Q: The target is the bacterial thiol-disulfide oxidoreductase ResA.

Target sequence: MVQLVAGTYPLRWPSLPGPPKVGSPAPPIDVEPYRGEMSRQLARGRKHLLFFWATWCGACKAALPELQAFAETNGVRVVAITDEPRKQLDRFFENYRGVFPPDVAIDEFRKAFVAYGVSGTPTFVLVDEDGHVSAVHVGYDAKRGLPFEGWTWHR

Starting minibinder: MREEMERLYKQFKKEFREYLKEQGIDFDNLSEEEQEEIERDALREFKTLFTYAYLHNPELYEYMKRRFR

Computed backbone of the complex, before any changes:
Amino acid sequence: MVQLVAGTYPLRWPSLPGPPKVGSPAPPIDVEPYRGEMSRQLARGRKHLLFFWATWCGACKAALPELQAFAETNGVRVVAITDEPRKQLDRFFENYRGVFPPDVAIDEFRKAFVAYGVSGTPTFVLVDEDGHVSAVHVGYDAKRGLPFEGWTWHR
Amino acid sequence: MREEMERLYKQFKKEFREYLKEQGIDFDNLSEEEQEEIERDALREFKTLFTYAYLHNPELYEYMKRRFR
């Protein structure tokens, strides 16, 4: 069903740019804050993890405990980015009782999703203290977990 | 940007429903869950294409405005 939208609709959809390469400067984020401390630019001197998610995304929610543990262990500021409207987030957080990153932002027009070449959720982008992409990981499988050993912090 | 995207999406959605019908899929007979999934996917892909065109590809953007008038 989902494949009919992506693969068979008779328009010449261009191939969109993929995620930024490891080592390249992280594209700026132009997102609206929903909650927490938000900046339109990632602060230098701080590690960040961009968590592209959606309220309907089961794999995103399944990743949250492991994501929180990783962030606490490594001193990483997580920014959770969705393209959903504020009312959808209000409804989600009214009913949600698990762990969740304190910084949540809305990318209504998918500007950050386009800039980071996000094709699915969850997508994880690590940004080092100098503002460069350290890793990109697409998807989450609870049996395999997040590939923390493969994510190298150069500081 | 919102008004233009919403206007073009409205026309895109009508054409997409006709496309599904041509493929033998009657949207109105799908379960609510299937309907929601299809609509979420269609909107997300359209927003991605629209935003890419609007910001980075003016030729594509002009095509989209003509195509989904």
């Amino acid at each position: 069903m989902v494949q009919l939208v992506a693969g068979t609709y008779p328009l010449r959809w261009p191939s969109l740019p993929g995620p930024p390469k490891v080592g390249s400067p992280a594209p700026p984020i132009d997102v609206e804050p929903y909650r927490g401390e938000m900046s339109r630019q990632l602060a230098r001197g701080r590690k960040h993890l961009l968590f592209f998610w959606a309220t309907w995304c089961g794999a995103c929610k399944a990743a949250l405990p492991e994501l929180q543990a990783f962030a606490e262990t490594n001193g990483v500021r997580v920014v959770a980015i969705t393209d959903e409207p504020r009312k959808q987030l209000d409804r989600f957080f009214e009913n949600y009782r698990g762990v969740f990153p304190p910084d949540v932002a809305i990318d209504e027009f998918r500007k950050a999703f386009v800039a980071y070449g996000v094709s699915g959720t969850p997508t994880f982008v690590l940004v080092d203290e100098d503002g460069h992409v350290s890793a990109v990981h697409v998807g989450y499988d609870a049996k395999r977990g997040l590939p923390f050993e493969g994510w190298t912090w150069h500081r | 940007m919102r008004e233009e995207m919403e206007r073009l999406y409205k026309q895109f959605k009508k054409e997409f429903r006709e496309y599904l019908k041509e493929q033998g899929i009657d949207f109105d007979n799908l379960s609510e869950e299937e309907q929601e999934e299809i609509e979420r996917d269609a909107l997300r892909e359209f927003k991605t294409l629209f935003t890419y065109a609007y910001l980075h590809n003016p030729e594509l953007y002009e095509y989209m405005k003509r195509r989904f008038r």

A: All the structures and binding outcomes here are computed predictions, not measurements.

Q: The first step makes Phe16Gln, Tyr19Phe, Ala42Gly and Arg44Ala in the binder. Phe16 rests on target Tyr9, Tyr19 lies along target Thr8 to Pro10 and hydrogen-bonds to Thr8, Ala42 has no stable contact, and Arg44 meets target Trp56 and Arg110. What is your verdict: a help, a hindrance, or neither?

A: A predicted help, so this becomes the template, the design that further substitutions build on. The binder shifts, Phe19 keeps the packing, and Gln16 takes over hydrogen bonding to target Thr8. Ala44 only grazes target Arg110. Removing a positive charge beside that arginine plausibly eases repulsion, though no single substitution can be credited.

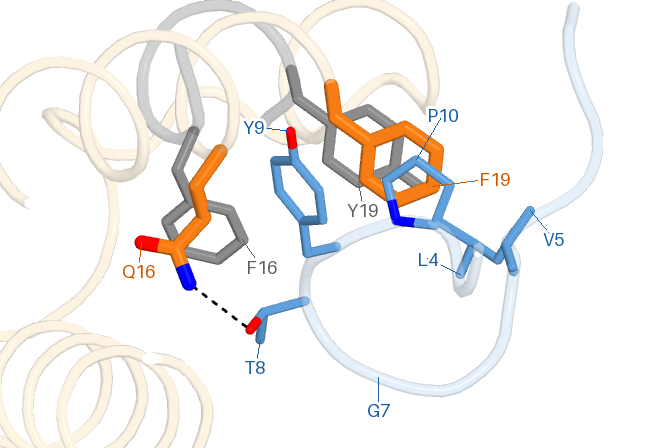
Binder Tyr19Phe and Phe16Gln near target Thr8, Tyr9 and Pro10, with old side chains gray, new ones orange and target residues blue. Each close-up shows one of several predicted models, with close polar atoms joined by dashes; a bond that most other predictions lack is treated as absent in the text.

Q: Next come Met5Tyr, Lys47Asp and Leu55Tyr. Met5 touches target Phe109, and Leu55 target Lys111. Lys47, in the binder's second helix, forms a salt bridge with target Asp83 and hydrogen-bonds to the backbones of Asp83 and Glu108. Tell me plainly whether this helps or harms binding.

A: It harms predicted binding badly, and the template stays. No reliable bound arrangement emerges, so the new contacts are unknown. One likely problem is that aspartate cannot donate lysine's hydrogen bonds and would repel target Asp83.

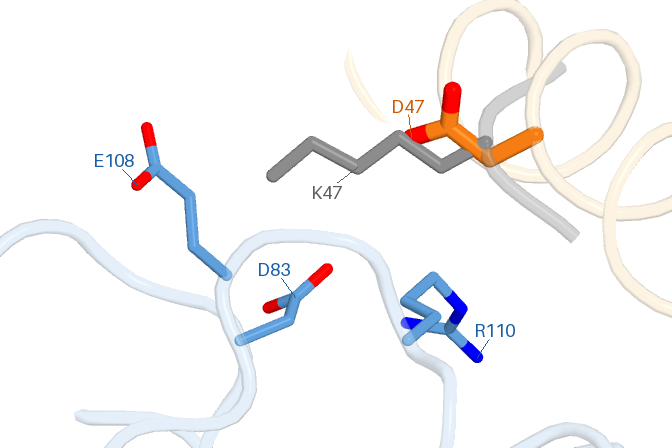
Binder Lys47Asp, overlaid on the template's pose, with target Asp83, Glu108 and Arg110.

Q: Take Phe12Leu, Leu20Gln and Tyr52Ile. Phe12 leans on target Tyr9, Leu20 grazes target Thr8, and Tyr52 sits against target Leu16, Pro17 and Val114. Real talk, is this bad news for binding?

A: Yes, predicted binding suffers greatly, and the binder cannot be placed with confidence. The smaller leucine and isoleucine may fail to cover the hydrophobic surfaces that the two aromatic rings reach.

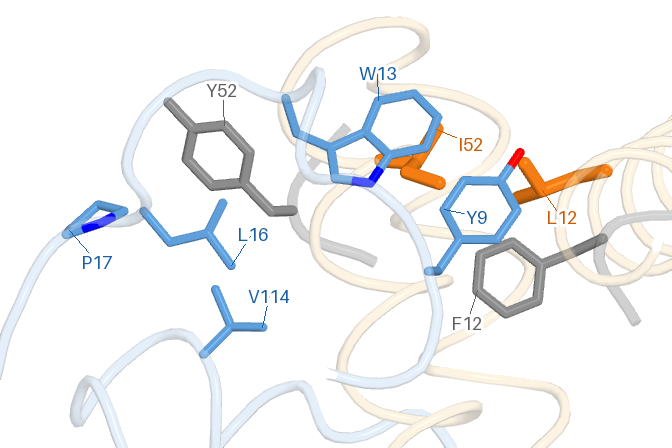
Binder Tyr52Ile and Phe12Leu, overlaid on the template's pose, with target Tyr9, Trp13, Leu16, Pro17 and Val114.

Q: Now Met1Tyr, Met5Gly, Gly42Ser and Leu49Phe. Both methionines touch target Phe109, Met1 also meets target Lys111, Gly42 has no steady partner, and Leu49 rests on target Trp13. Does this make a weaker binder?

A: Yes, weaker in the prediction. Tyr1 keeps its partners and Phe49 adds target Pro14 and Leu16, but the pose moves, and binder Gly5 and Thr51 lose their packing against target Phe109. Uncovering that ring may cost more than the additions return, and glycine may also loosen the first helix.

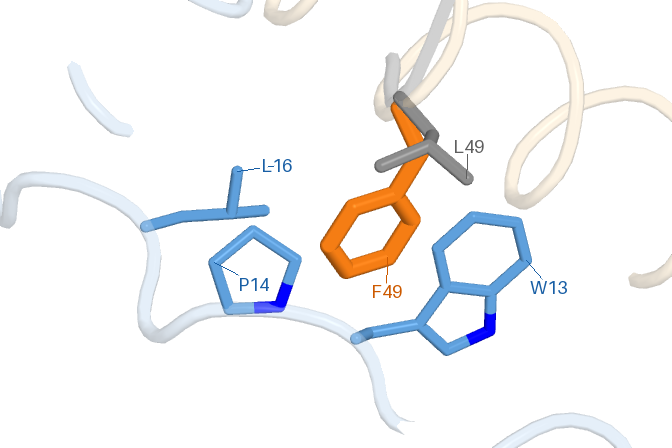
Binder Leu49Phe beside target Trp13, Pro14 and Leu16.

Q: Consider Phe12His, Arg40Lys and Phe68Asp. Phe12 contacts target Tyr9, Arg40 target Trp56, and Phe68, in the third helix, target Tyr9 and Trp13. Would you expect these to help the binder engage?

A: No, they should hinder engagement severely. His12 and Lys40 keep their partners, but Asp68 makes no lasting contact, and binder Glu15 and Phe19 slip off target Tyr9. A carboxylate is probably a poor replacement for a ring against two aromatic residues.

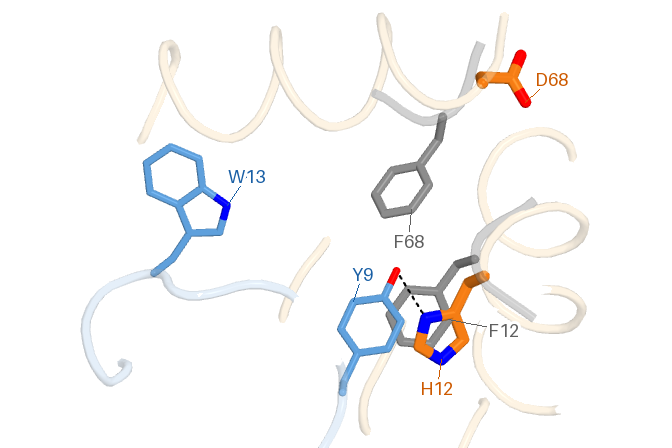
Binder Phe12His and Phe68Asp with target Tyr9 and Trp13.

Q: What about Gln16Tyr, Arg40Val and Phe68His? Gln16 hydrogen-bonds to target Thr8, Arg40 lies on target Trp56, and Phe68 on target Tyr9 and Trp13. A help, a hindrance, or neither?

A: A large predicted hindrance. Val40 still reaches target Trp56, but in the shifted pose Tyr16 merely brushes target Val5, His68 comes away, and binder Phe19 leaves target Thr8 and Tyr9. Lost aromatic packing again looks like a contributor.

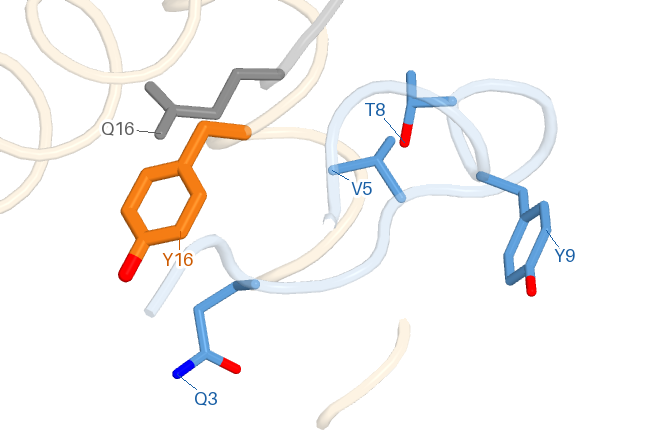
Binder Gln16Tyr near target Val5, Thr8 and Tyr9.

Q: This step makes Arg2Asn, Phe12Trp and Thr48Trp. Arg2 forms a salt bridge with target Glu108 and touches Phe109, Phe12 meets target Tyr9, and Thr48 touches target Leu16 and hydrogen-bonds to Arg110. Plainly, does it help or harm?

A: It harms modelled binding heavily, leaving no trustworthy pose to inspect. Asparagine cannot keep the salt bridge, and two bulky tryptophans could crowd the interface, but these effects cannot be separated.

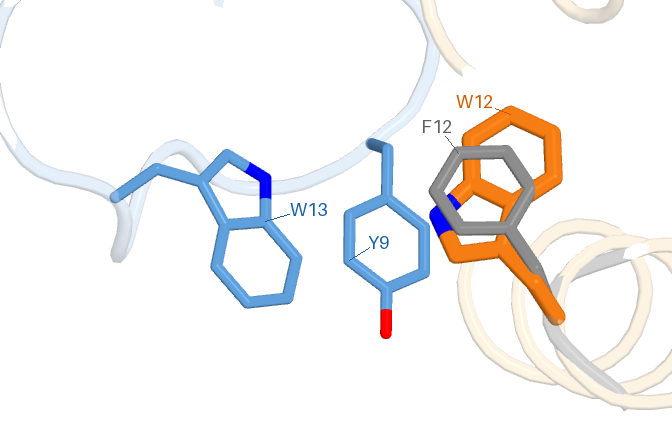
Binder Phe12Trp, overlaid on the template's pose, with target Tyr9 and Trp13.

Q: Then Glu22Lys, Glu45Asp and Thr48Arg. Glu22 has no regular partner, Glu45 skims target Trp13, and Thr48 has that hydrogen bond to target Arg110. Is this bad news for binding?

A: Yes, binding is predicted to suffer. Asp45 reaches target Val5, and Arg48 lies against target Leu16 and Ser119, but the bond to Arg110 is gone. A small hydroxyl group probably suits that positively charged neighborhood better than another arginine.

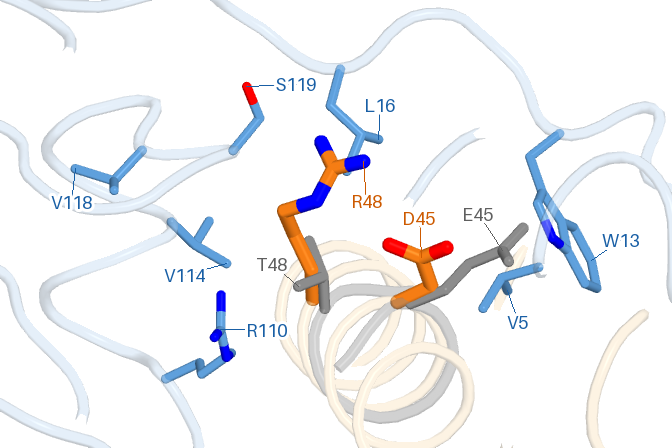
Binder Thr48Arg and Glu45Asp with target Val5, Trp13, Leu16, Arg110 and Ser119.

Q: Suppose Glu22Lys and Glu45Asp come with Lys47Arg and His56Phe instead. Lys47 holds target Asp83 and Glu108, while His56 just grazes target Val114. Does that weaken the binder?

A: Yes, it is computed to be far weaker. Phe56 settles on target Val114 and Asp45 on target Val5. Arg47 keeps the backbone bond to target Glu108 but loses both links to Asp83, suggesting that its broader tip fits differently from lysine's.

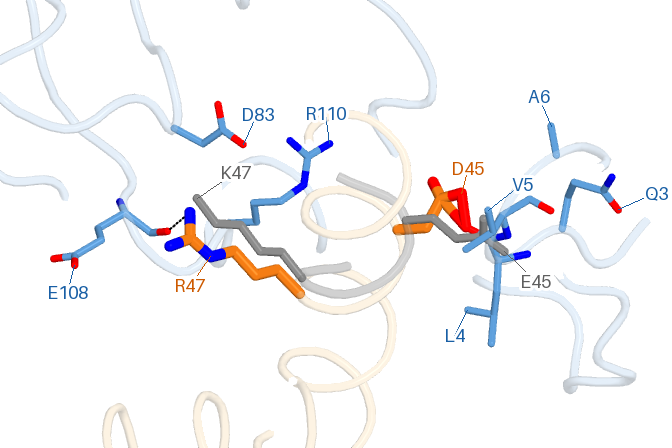
Binder Lys47Arg and Glu45Asp with target Val5, Asp83, Glu108 and Arg110.

Q: Next are Met1Asp, Ile38Tyr and Arg40Leu. Met1 covers target Phe109 and Lys111, Ile38 has no stable contact, and Arg40 touches target Trp56. Would you expect these to help engagement?

A: No, they should hinder it greatly. Leu40 stays on target Trp56, but neither Asp1 nor Tyr38 finds a partner, and the binder shifts, breaking the bond from its Gln16 to target Thr8. Losing nonpolar cover over target Phe109 may be part of the cost.

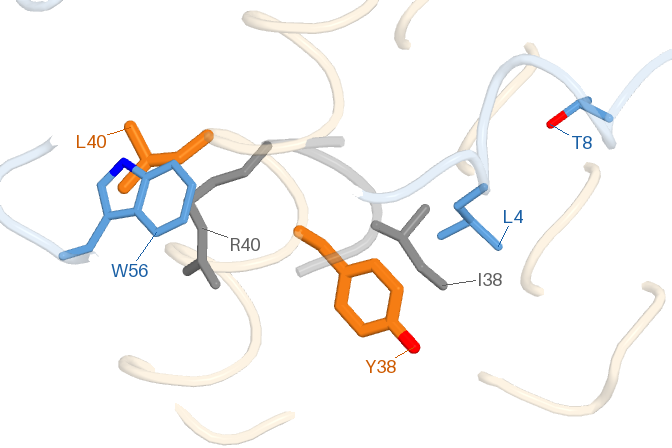
Binder Arg40Leu and Ile38Tyr with target Leu4, Thr8 and Trp56.

Q: Now Met5Phe, Leu8Met and Phe19Ser, all in the first helix. Met5 touches target Phe109, Leu8 has no steady partner, and Phe19 lies along target Thr8, Tyr9 and Pro10. Could you give me your verdict?

A: A help, by prediction, and this becomes the template. Phe5 sits against target Phe109, while Met8 and Ser19 make no lasting contact. The pose moves, and hydrogen bonds to target Thr8 and Tyr9 disappear. Ring-against-ring packing may outweigh those losses, though Met5Phe is not tested alone.

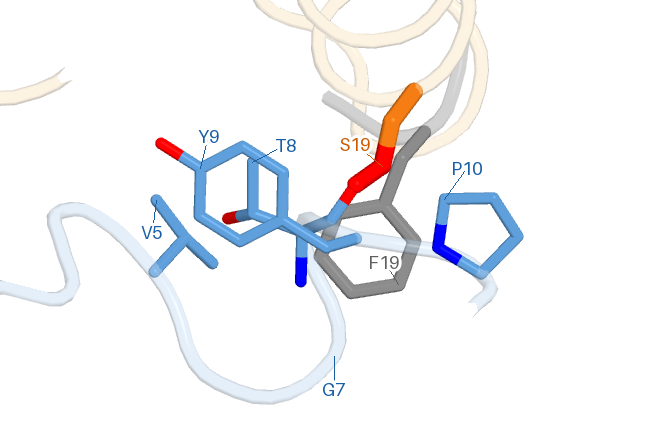
Binder Phe19Ser near target Thr8, Tyr9 and Pro10.

Q: On that template come Gln16Phe, Leu20Phe, Ile38Lys and Lys47Arg. Of the old residues, only Lys47 steadily engages the target, at Asp83, Glu108 and Arg110. Tell me plainly: helps or harms?

A: Harms, with a large predicted loss. The pose shifts, yet Arg47 keeps lysine's partners and adds target Phe109, while the other three stay unengaged. The contacts do not explain this result.

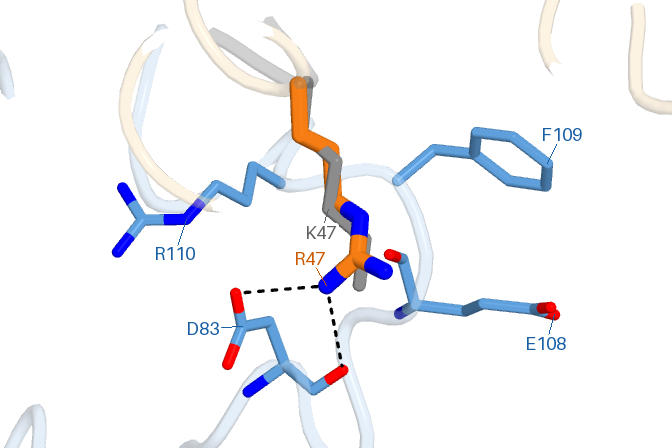
Binder Lys47Arg among target Asp83, Glu108, Phe109 and Arg110.

Q: Here Gln16Phe is joined by Gln23Glu and Glu45Phe. Neither glutamine has a firm contact, and Glu45 only brushes target Val2. Real talk, is this bad news?

A: No, the prediction is about neutral, and the template stays. In a shifted pose, Phe16 meets target Val5 and Tyr9, with a backbone hydrogen bond to the latter, and Phe45 meets target Val5 and Trp13. Extra contact in this region seems to buy little.

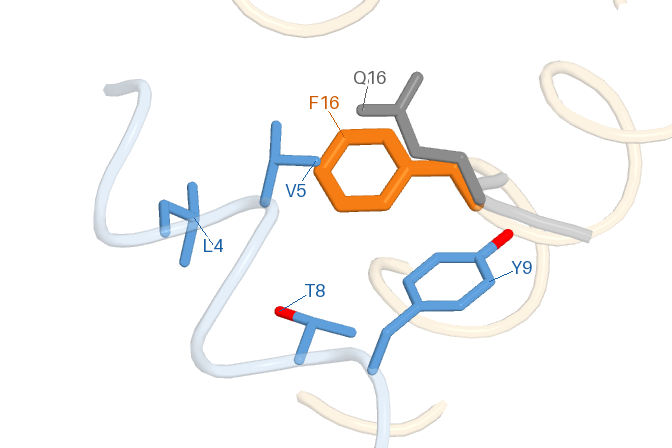
Binder Gln16Phe near target Leu4, Val5, Thr8 and Tyr9.

Q: Take Lys10Pro, Glu34Asp and Thr48Ser. Lys10 and Glu34 have no stable target contact, and Thr48 hydrogen-bonds to target Arg110. Does this make a weaker binder?

A: No, a stronger one as modelled, and it becomes the template. Ser48 keeps the hydrogen bond, while Pro10 and Asp34 stay off the target. The binder resettles, bringing its Leu60 and Tyr63 onto target Trp13 and its Lys47 against target Glu108. The smaller serine, or proline disturbing the first helix, might allow that fit, but the cause is unresolved.

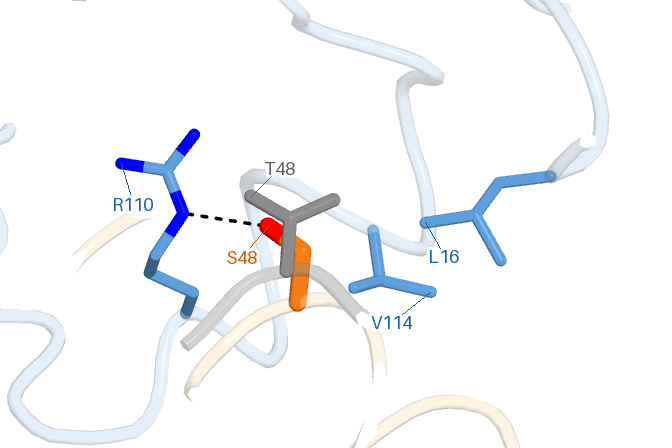
Binder Thr48Ser with target Leu16, Arg110 and Val114.

Q: What of Leu20Ile, Glu33Arg and Glu45Asn? Leu20 and Glu33 lack regular partners, and Glu45 skims target Leu11. Would you expect these to help the binder engage?

A: No, predicted engagement seems essentially unaffected, so they are not carried forward. Asn45 touches target Leu4, and the other two remain free. These positions probably bear little of the load.

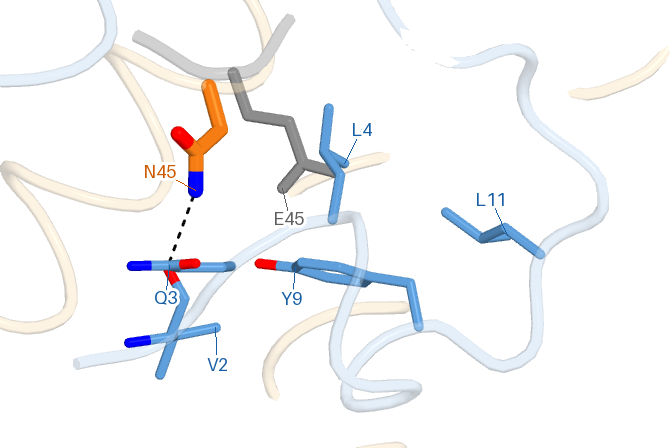
Binder Glu45Asn near target Val2, Leu4 and Leu11.

Q: Now Phe5Tyr, Ala44Tyr and Leu60Phe. Phe5 rests on target Phe109, Ala44 on target Arg110, and Leu60 on target Trp13 and Pro14. A help, a hindrance, or neither?

A: A major hindrance in the prediction. All three keep their partners, and Tyr44 even adds hydrogen bonds to target Arg110 and the Val118 backbone, while binder Lys47 loses its packing against target Glu108. Added bulk may strain the fit, but the contacts hardly explain so large a drop.

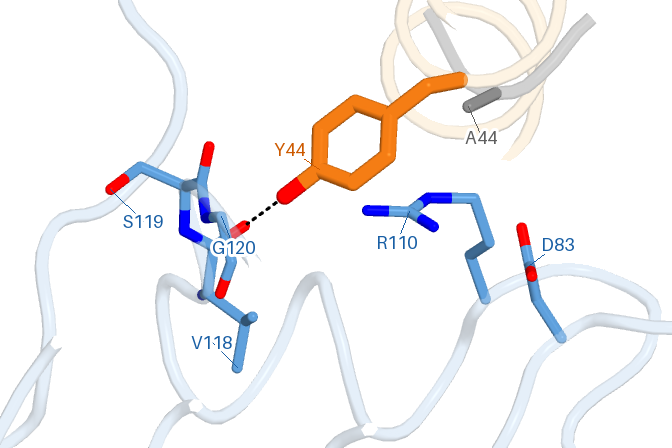
Binder Ala44Tyr with target Asp83, Arg110 and Val118.

Q: Consider Glu33Asp, Leu49Asn and Glu59Asp. Leu49 touches target Trp13, and neither glutamate has a lasting contact. Tell me plainly whether this helps or harms.

A: Neither, really: predicted binding is about level, and the template stays. Asn49 still lies against target Trp13. As the pose moves, binder Phe12 gains that ring and binder Leu60 loses it, so gains and losses may cancel.

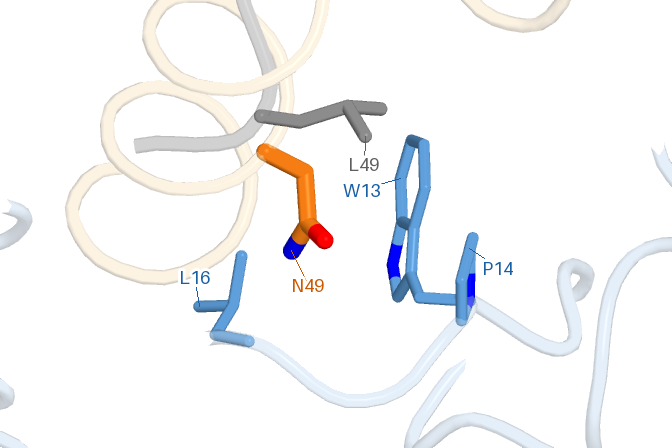
Binder Leu49Asn beside target Trp13, Pro14 and Leu16.

Q: Which design is best overall?

A: The template from the fourteenth step, predicted to bind far better than the start and modelled with a confident interface. It carries Met5Phe, Leu8Met, Lys10Pro, Phe16Gln, Tyr19Ser, Glu34Asp, Ala42Gly, Arg44Ala and Thr48Ser.

Its sequence: MREEFERMYPQFKKEQRESLKEQGIDFDNLSEEDQEEIERDGLAEFKSLFTYAYLHNPELYEYMKRRFR

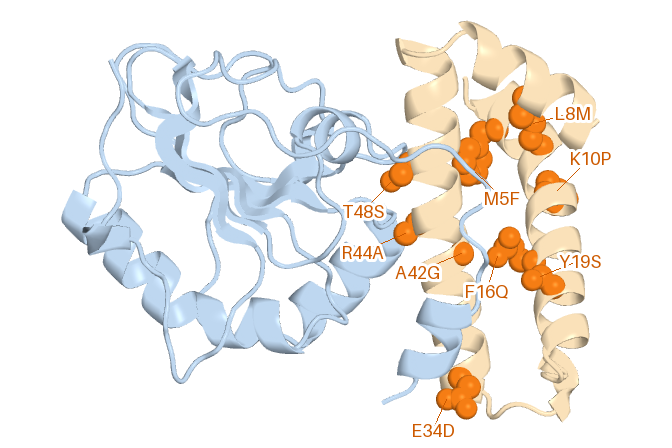
The whole final complex, with the target pale blue, the binder pale orange and side chains that differ from the start as orange spheres.

Q: So what does this target want from a binder?

A: The substitutions come in groups, so each preference is an inference. The predictions favor nonpolar cover for target Phe109 from binder Met1 and Phe5, with binder Arg2 pairing with target Glu108. In the second helix, they favor lysine at 47 to bond with the backbones of target Asp83 and Glu108, and small residues beside target Arg110: alanine at 44 and a hydroxyl at 48. They also favor an aromatic ring at 52 against target Leu16, Pro17 and Val114, and hydrophobic packing around target Trp13 from binder Leu60, Tyr63, Met64 and Phe68.

They disfavor designs with aspartate or arginine at binder position 47, bulky residues at 44 or 48, aspartate at 1, glycine at 5, or polar replacements at 68. Extra contacts alone do not ensure stronger predicted binding, and those near target Thr8 and Tyr9 appear dispensable once the other patches are well covered.